# Designing a nanobody against a winged helix-turn-helix regulator from Jeotgalicoccus

Target, a winged helix-turn-helix transcriptional regulator (possibly one domain of it): MNYSNLATQLRILADESRLEIIDLLSCNELCGHDILSYFNFSQPTLSHHMKVLVENRVVTKRREGNKFMYRLNNDILNDLKQSLDMISRPSSECICHSITEDCNA

Starting nanobody, numbered from its first residue: QVQLQESGGGLVQAGGSLRLSCAVSGSTSLVARTGWYRQAPGKQREFVASIKDNGRTHYRDSVKGRFTISRDNAKNTVYLQMNSLKPEDTAVYYCNAGAQVYPGSDDFESYWGQGTQVTVSS

Co-folded model of the target and the binder:
């Protein structure tokens, strides 16, 4: 488990607007115009959020003609969910101390 | 395989109301999100509203407060109630569904209906 990487990923998601963007993109591929139409903020503000999400691989983008289409990277989100589950899963101790219990993370 | 069939489109005066229906059939248990898009002549298709299997809804800002998306799980049908219609709402409305490739999959496929025309006259 790399806690530094996990903390970085959690900080990227710790934003109300970015969480809503992720929710919008659930099983959906949208262009920036459609995403912007949900919010009351400016295009530069949306561009900032999308840049953060794409650079941290939470979202992928592809060019379609004159526009970008955005889609969730579910691999990253699933890795995050699994990491949180492993940290919070009950055990005899918070971190595996028994050598005989092969701690696979 | 998921199949979508829209109904309820038509001609209505500005200020009027219409209710669109999208009947969902096939592998309905895999459907995670159903929604509505619209396309006016010469314009790009645009998002209107969606509803997730957990009931969460999203709306395009320009229709918020006027349109309501809902789902009847027993009938596998999604509705778009459109009130206070304006001429700028004139478009072909398409039902769209995002369905998991297999149970529990994070990959999805997108399915589209044939579209239903909504025309709002002044």
């Amino acid at each position: 488990m790399n806690y530094s990487n996990l903390a970085t990923q959690l900080r990227i998601l710790a934003d109300e607007s970015r969480l809503e963007i992720i929710d919008l993109l659930s099983c959906n591929e949208l262009c920036g115009h459609d995403i912007l139409s949900y919010f009351n903020f400016s295009q530069p503000t949306l561009s900032h959020h999308m840049k953060v999400l794409v650079e941290n691989r939470v979202v992928t983008k592809r060019r379609e003609g004159n526009k970008f289409m955005y889609r969730l990277n579910n691999d990253i989100l699933n890795d995050l969910k699994q990491s949180l589950d492993m940290i919070s899963r009950p055990s005899s101790e918070c971190i595996c101390h028994s050598i005989t219990e092969d701690c696979n993370a | 395989q998921v199949q979508l069939q829209e109904s309820g489109g038509g001609l209505v005066q500005a200020g009027g109301s219409l209710r669109l229906s999208c009947a969902v059939s096939g592998s309905t248990s895999l459907v995670a999100r159903t929604g509505w898009y619209r396309q006016a002549p010469g314009k790009q298709r645009e998002f209107v509203a969606s509803i997730k299997d957990n009931g969460r809804t999203h709306y395009r800002d320009s229709v918020k407060g006027r349109f309501t998306i809902s789902r009847d799980n027993a009938k596998n049908t999604v509705y778009l109630q459109m009130n206070s219609l304006k001429p700028e709402d004139t478009a072909v409305y398409y039902c769209n569904a995002g369905a998991q490739v297999y149970p529990g999959s994070d990959d999805f496929e997108s399915y589209w209906g044939q579209g239903t025309q909504v025309t709002v006259s002044s």

Every structure and ranking below is computed: the rankings reflect predicted interface quality, and no experiment stands behind them.

## CDR2 facing Asp23

Q: In the starting design, the binder's Arg56, in CDR2, packs against the target's Asp23 and forms a salt bridge with it. Asp23 sits on a helix. What happens with the substitution R56M?

A: The design ranks worse, so the starting design remains the best so far. The model gives Met56 no reliable position. Methionine is long enough to reach out but carries no charge, so the loss of the salt bridge to Asp23 is a likely reason.

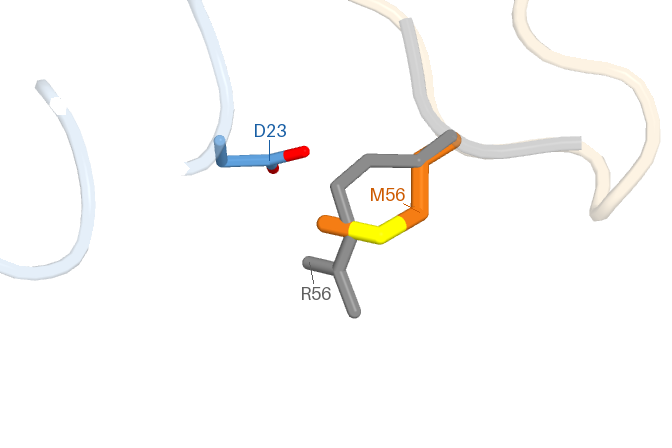
Close-up of R56M with the target's Asp23 drawn; the old side chain is gray, the new one orange and the target residue blue. The close-ups each come from a single predicted structure, whose polar contacts are dashed; the text counts only contacts that most of the models share.

## The tip of CDR3

Q: The binder's Phe108, in CDR3, packs on the target's Cys27, Asn28 and Arg71, and its backbone hydrogen-bonds to Arg71. How does the smaller, branched side chain of F108V fare?

A: It ranks worse and is not carried forward. Where Val108 would settle is uncertain in the model. Valine is nonpolar like phenylalanine but has no aromatic ring and less surface to offer, which may be why it falls short.

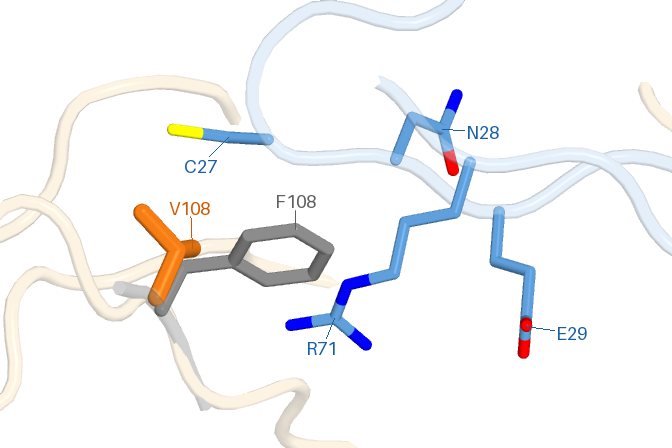
Close-up of F108V, laid onto the earlier design's pose, with the target's Cys27, Asn28, Glu29 and Arg71 drawn.

Q: Leucine is larger than valine and still nonpolar. Can F108L take over the same contacts with Cys27, Asn28 and Arg71?

A: This design also ranks worse, and Phe108 stays. Again the new side chain has no dependable placement. Since the extra bulk does not rescue the position, the missing aromatic ring is the likelier problem.

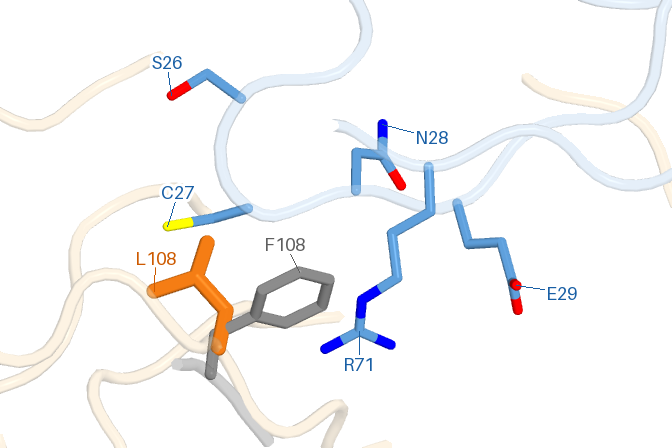
Close-up of F108L, laid onto the earlier design's pose, with the target's Ser26, Cys27, Asn28, Glu29 and Arg71 drawn.

## CDR2 over the helices

Q: The binder's His58, in CDR2, hydrogen-bonds to the target's Asp23 and packs on Asp23, Leu24 and Tyr38. What does H58M do, giving up the hydrogen bond for a flexible, nonpolar side chain?

A: It ranks better and becomes the best design so far. Met58 keeps the packing on Asp23, Leu24 and Tyr38 and adds Glu20, while the binder's Gln44 now packs on the target's His33. The likely gain is broader packing, with a nonpolar side chain well matched to Leu24 and the ring of Tyr38.

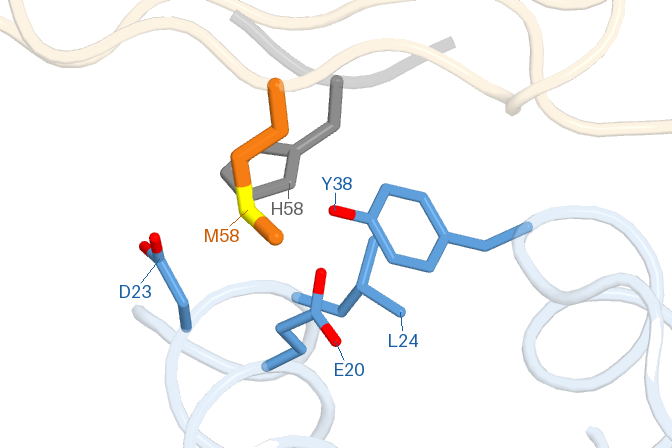
Close-up of H58M with the target's Glu20, Asp23, Leu24 and Tyr38 drawn.

## CDR3 against the loop and Arg71

Q: With Met58 in place, Phe108 packs on the target's Cys27, Asn28, Glu29 and Arg71. F108Y keeps the ring and adds a hydroxyl. Does that help?

A: The design ranks better and is carried forward. Oddly, Tyr108 itself packs only on Cys27. The gains lie nearby: the binder's Arg33 hydrogen-bonds to Ser26, and both Asn96 and Ser110 hydrogen-bond to Asn28. Arg33 loses its packing on Asn28, and Tyr37 its packing on Leu30. A ring with a polar edge may suit this mostly polar loop better, though the link to the neighbors' new bonds is uncertain.

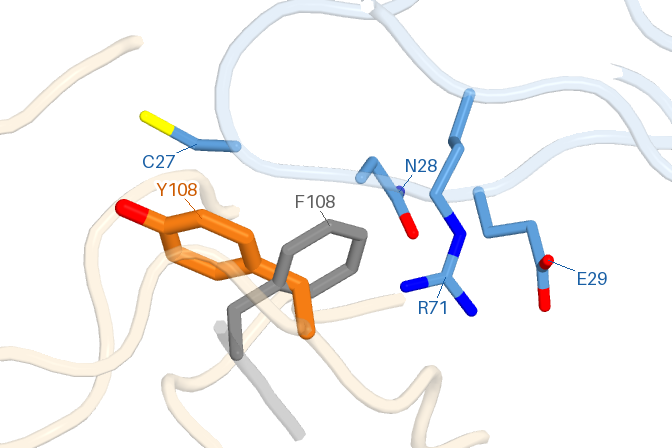
Close-up of F108Y with the target's Cys27, Asn28, Glu29 and Arg71 drawn.

Q: The binder's Gly98, also in CDR3, has only faint contact with the target's Cys27 and Asn28. Could G98L fill in more surface there?

A: It ranks far worse, and Gly98 is kept. The model cannot settle on a position for Leu98. Glycine has no side chain, so the likely trouble is that this spot has little room for one.

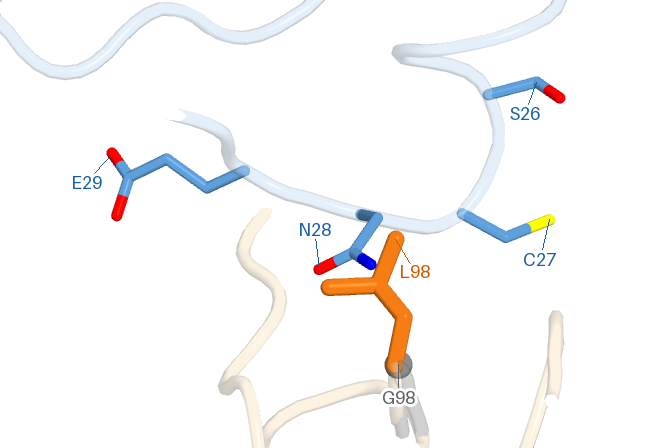
Close-up of G98L, laid onto the earlier design's pose, with the target's Ser26, Cys27, Asn28 and Glu29 drawn.

Q: The binder's Asp107 forms a salt bridge with the target's Arg71, which lies in a strand. What if D107F replaces that charge with an aromatic ring?

A: Despite the lost salt bridge, this design ranks better and becomes the best so far. Phe107 packs on Arg71, and the neighboring Tyr108 now packs on Asn28 as well as Cys27. Aromatic rings can pack favorably against arginine side chains, which plausibly makes up for the lost charge pair.

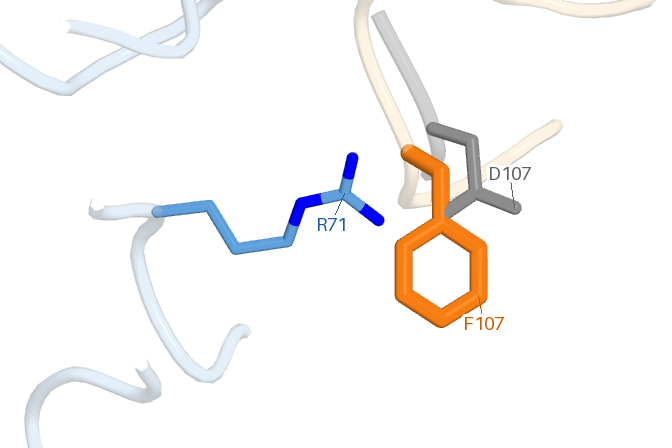
Close-up of D107F with the target's Arg71 drawn.

Q: Back at Gly98, still only grazing Cys27 and Asn28, G98Q offers a polar side chain instead of a greasy one. Is polarity the missing ingredient?

A: No: it ranks far worse and is dropped. Yet Gln98 packs on Cys27 and Asn28 and hydrogen-bonds to Asn28. Elsewhere, Lys52, Arg60 and Asp61 gain packing on the target, while Arg33 loses contacts with Leu24 and Ser26, and Asn96 loses its hydrogen bond to Asn28. As with leucine, a side chain here probably costs more than it brings, perhaps by disturbing the loop.

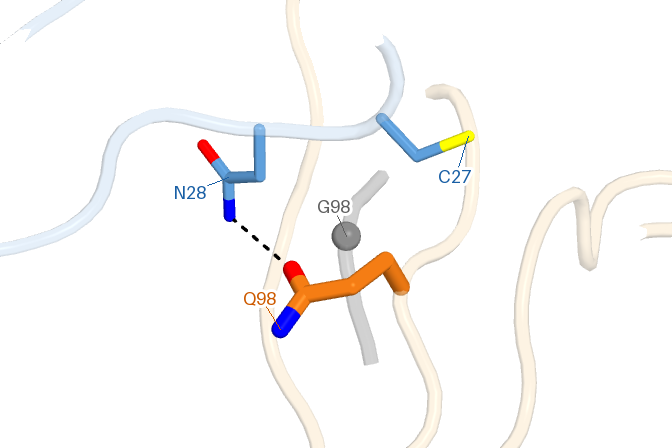
Close-up of G98Q with the target's Cys27 and Asn28 drawn.

Q: Tyr108 now packs on the target's Cys27 and Asn28. Does the larger aromatic of Y108W improve on it?

A: It ranks about the same, so Tyr108 stays. Trp108 packs on the same two residues, while Arg33 loses its salt bridge with Asp23. The likeness of the two results fits a position that needs an aromatic ring more than one exact size.

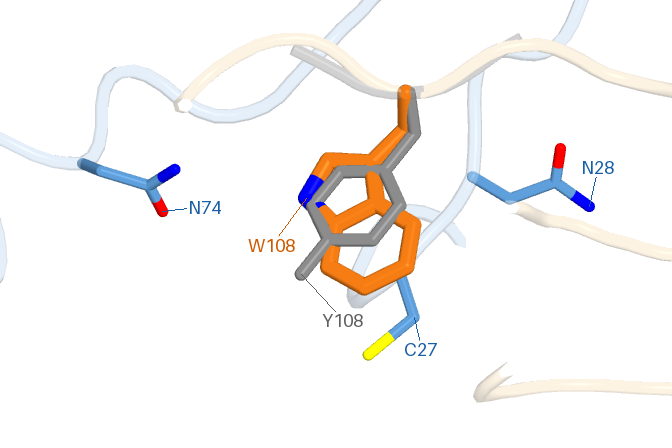
Close-up of Y108W with the target's Cys27, Asn28 and Asn74 drawn.

Q: The binder's Ala99, next to Gly98, makes only marginal contact with Cys27. Would the large ring of A99Y find something to hold?

A: The design ranks worse, and Ala99 remains. Tyr99 holds no lasting contact with the target, although the side chain of Ser110 gains a hydrogen bond to the backbone of Glu29. A bulky ring that finds no partner probably adds strain or disorder without payment.

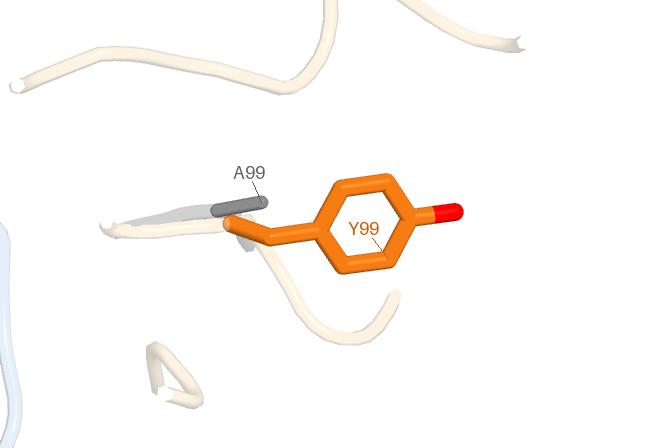
Close-up of A99Y, with no target residue close enough to be drawn.

Q: Leucine lost to phenylalanine at position 108 earlier. With Met58 and Phe107 now present, how does Y108L compare with the tyrosine that packs on Cys27 and Asn28?

A: It ranks far worse, and the best design so far is unchanged. Leu108 has no well-defined position in the model. The changed surroundings do not rescue leucine, which again points to the aromatic ring.

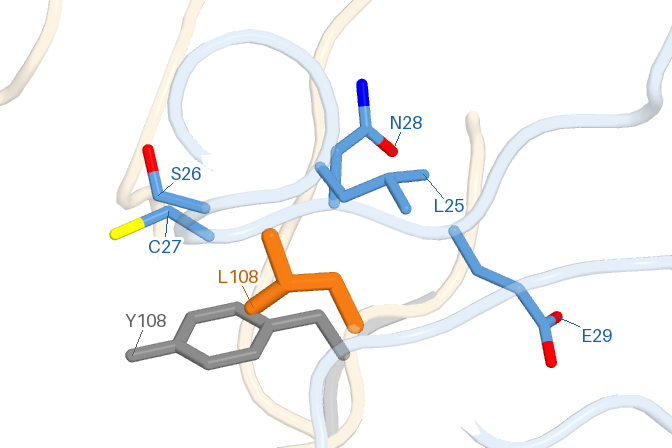
Close-up of Y108L, laid onto the earlier design's pose, with the target's Leu25, Ser26, Cys27, Asn28 and Glu29 drawn.

Q: What if the side chain that packs on Cys27 and Asn28 is removed altogether, with Y108G?

A: This too ranks far worse and is set aside. Gly108 only brushes Cys27, Asn28 and Glu29. Arg33 loses its hydrogen bond to the backbone of Ser26 and Asn96 its bond to Asn28; a new bond from Asp61 to Asn40 does not compensate. Losing the ring's packing surface is the simplest explanation.

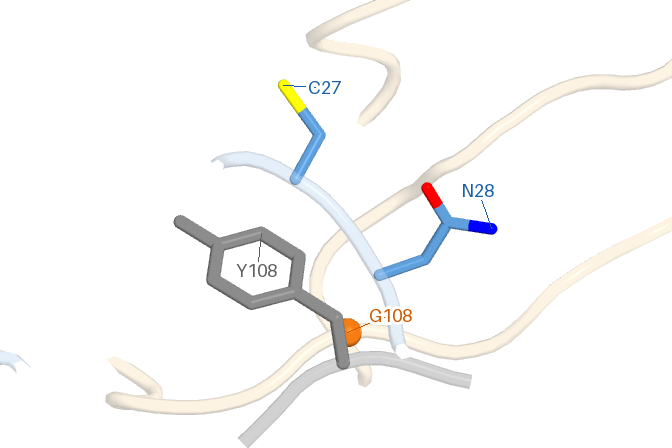
Close-up of Y108G with the target's Cys27 and Asn28 drawn.

Q: The binder's Ser110, late in CDR3, hydrogen-bonds to the target's Asn28. S110D keeps a polar group but adds a negative charge. Is that tolerated?

A: The design ranks far worse, and Ser110 stays. Asp110 is not placed with any certainty. Aspartate is both larger than serine and charged, and either property could upset a spot that holds a small, neutral hydroxyl.

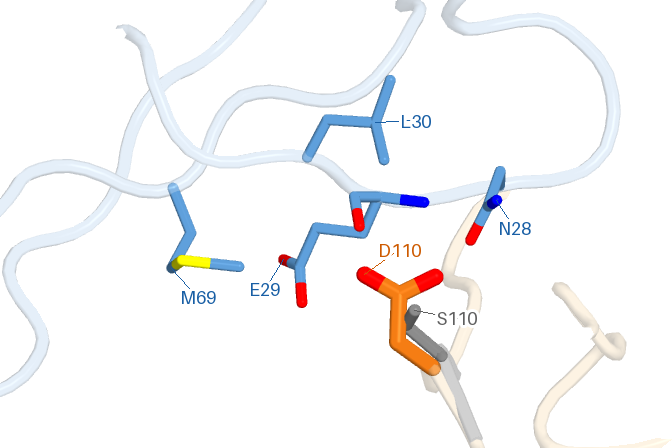
Close-up of S110D, laid onto the earlier design's pose, with the target's Asn28, Glu29, Leu30 and Met69 drawn.

## CDR2 over the helices, revisited

Q: Met58 packs on the target's Glu20, Asp23, Leu24 and Tyr38. Two of those are acidic, so could M58R do better with a positive charge?

A: It ranks far worse and is not kept, even though Arg58 forms salt bridges with Glu20 and Asp23 and a hydrogen bond to Tyr38. Ser110 also gains a bond to the backbone of Glu29. On the other side, Phe47 loses its packing on Leu24, and the binder's Arg45 comes near the target's Lys67, a like charge. The contacts do not fully explain so large a drop; lost nonpolar packing may be part of it.

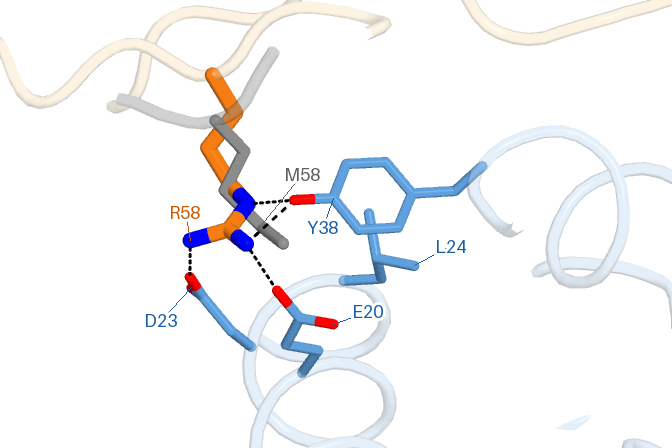
Close-up of M58R with the target's Glu20, Asp23, Leu24 and Tyr38 drawn.

Q: If nonpolar character matters over Glu20, Asp23, Leu24 and Tyr38, does the aromatic M58F serve as well as methionine?

A: It ranks far worse, and Met58 holds its place. The model shows no trustworthy position for Phe58. Phenylalanine is nonpolar but more rigid than methionine, so flexibility may matter here as well as greasiness.

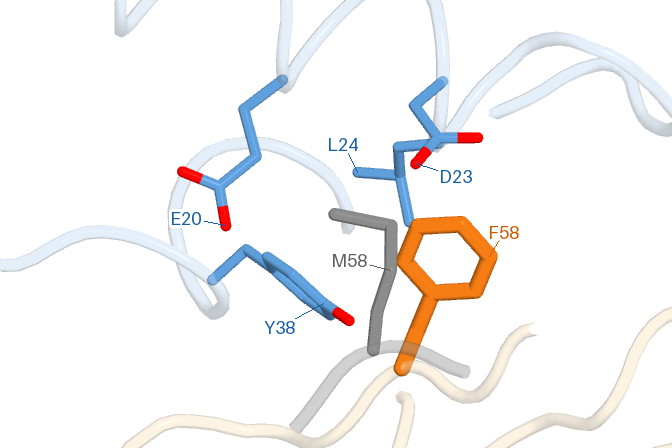
Close-up of M58F with the target's Glu20, Asp23, Leu24 and Tyr38 drawn.

## The far end of CDR3

Q: Ser110 hydrogen-bonds to Asn28. What does S110L do, trading the hydroxyl for a larger, nonpolar side chain?

A: It ranks worse, and serine is retained. Leu110 merely skims Asn28 and Glu29. Arg33 and Arg56 gain packing on Asn28 and Asp23, but Asn96 loses its bond to Asn28, the backbone of Asp106 loses its bond to Asn74, and Arg45 again nears Lys67. Leucine cannot replace the hydroxyl's hydrogen bond, a likely part of the cost.

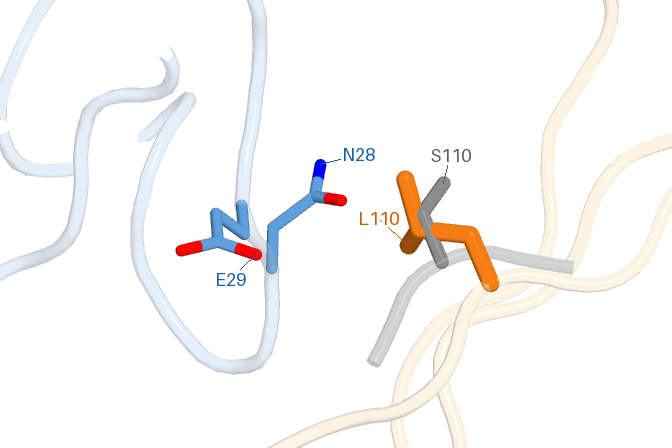
Close-up of S110L with the target's Asn28 and Glu29 drawn.

## The whole interface

The best design overall carries H58M, F108Y and D107F, and ranks far better than the starting design. Its predicted interface is held with moderate confidence.

Final nanobody: QVQLQESGGGLVQAGGSLRLSCAVSGSTSLVARTGWYRQAPGKQREFVASIKDNGRTMYRDSVKGRFTISRDNAKNTVYLQMNSLKPEDTAVYYCNAGAQVYPGSDFYESYWGQGTQVTVSS

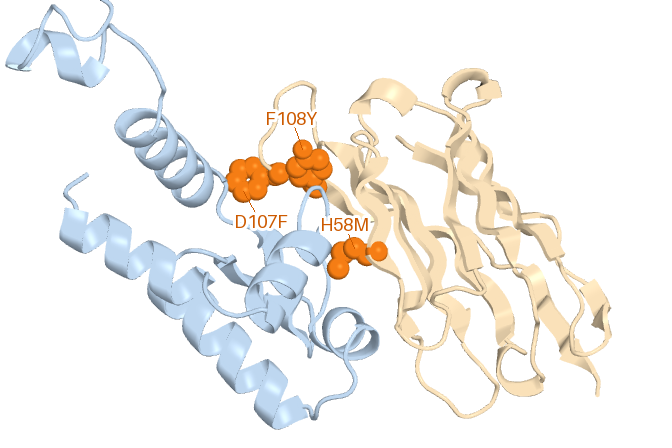
The whole final complex, with the target pale blue, the binder pale orange and the side chains that differ from the start shown as orange spheres.

## What this target wants from a binder

Over the target's helices, the predictions favor a long, flexible, nonpolar side chain at binder position 58: methionine outranks histidine, arginine and phenylalanine. Beside it, they favor keeping Arg56, whose charge answers Asp23. Lys52 and Arg33 also form modelled salt bridges with Asp23, but neither was varied, so their importance is only inferred.

Against the loop around Cys27 and Asn28, position 108 calls for an aromatic ring. Tyrosine outranks phenylalanine, tryptophan about matches tyrosine, and valine, leucine and glycine all fall behind. At position 107, phenylalanine against Arg71 outranks aspartate's salt bridge, the only comparison made there.

The rest of CDR3 seems to reward restraint. The predictions favor glycine at 98, alanine at 99 and a small hydroxyl at 110, and they count against bulk at all three and against a negative charge at 110. A new contact is also no guarantee of a better design: Gln98 and Arg58 both gain hydrogen bonds or salt bridges, and both designs rank far worse.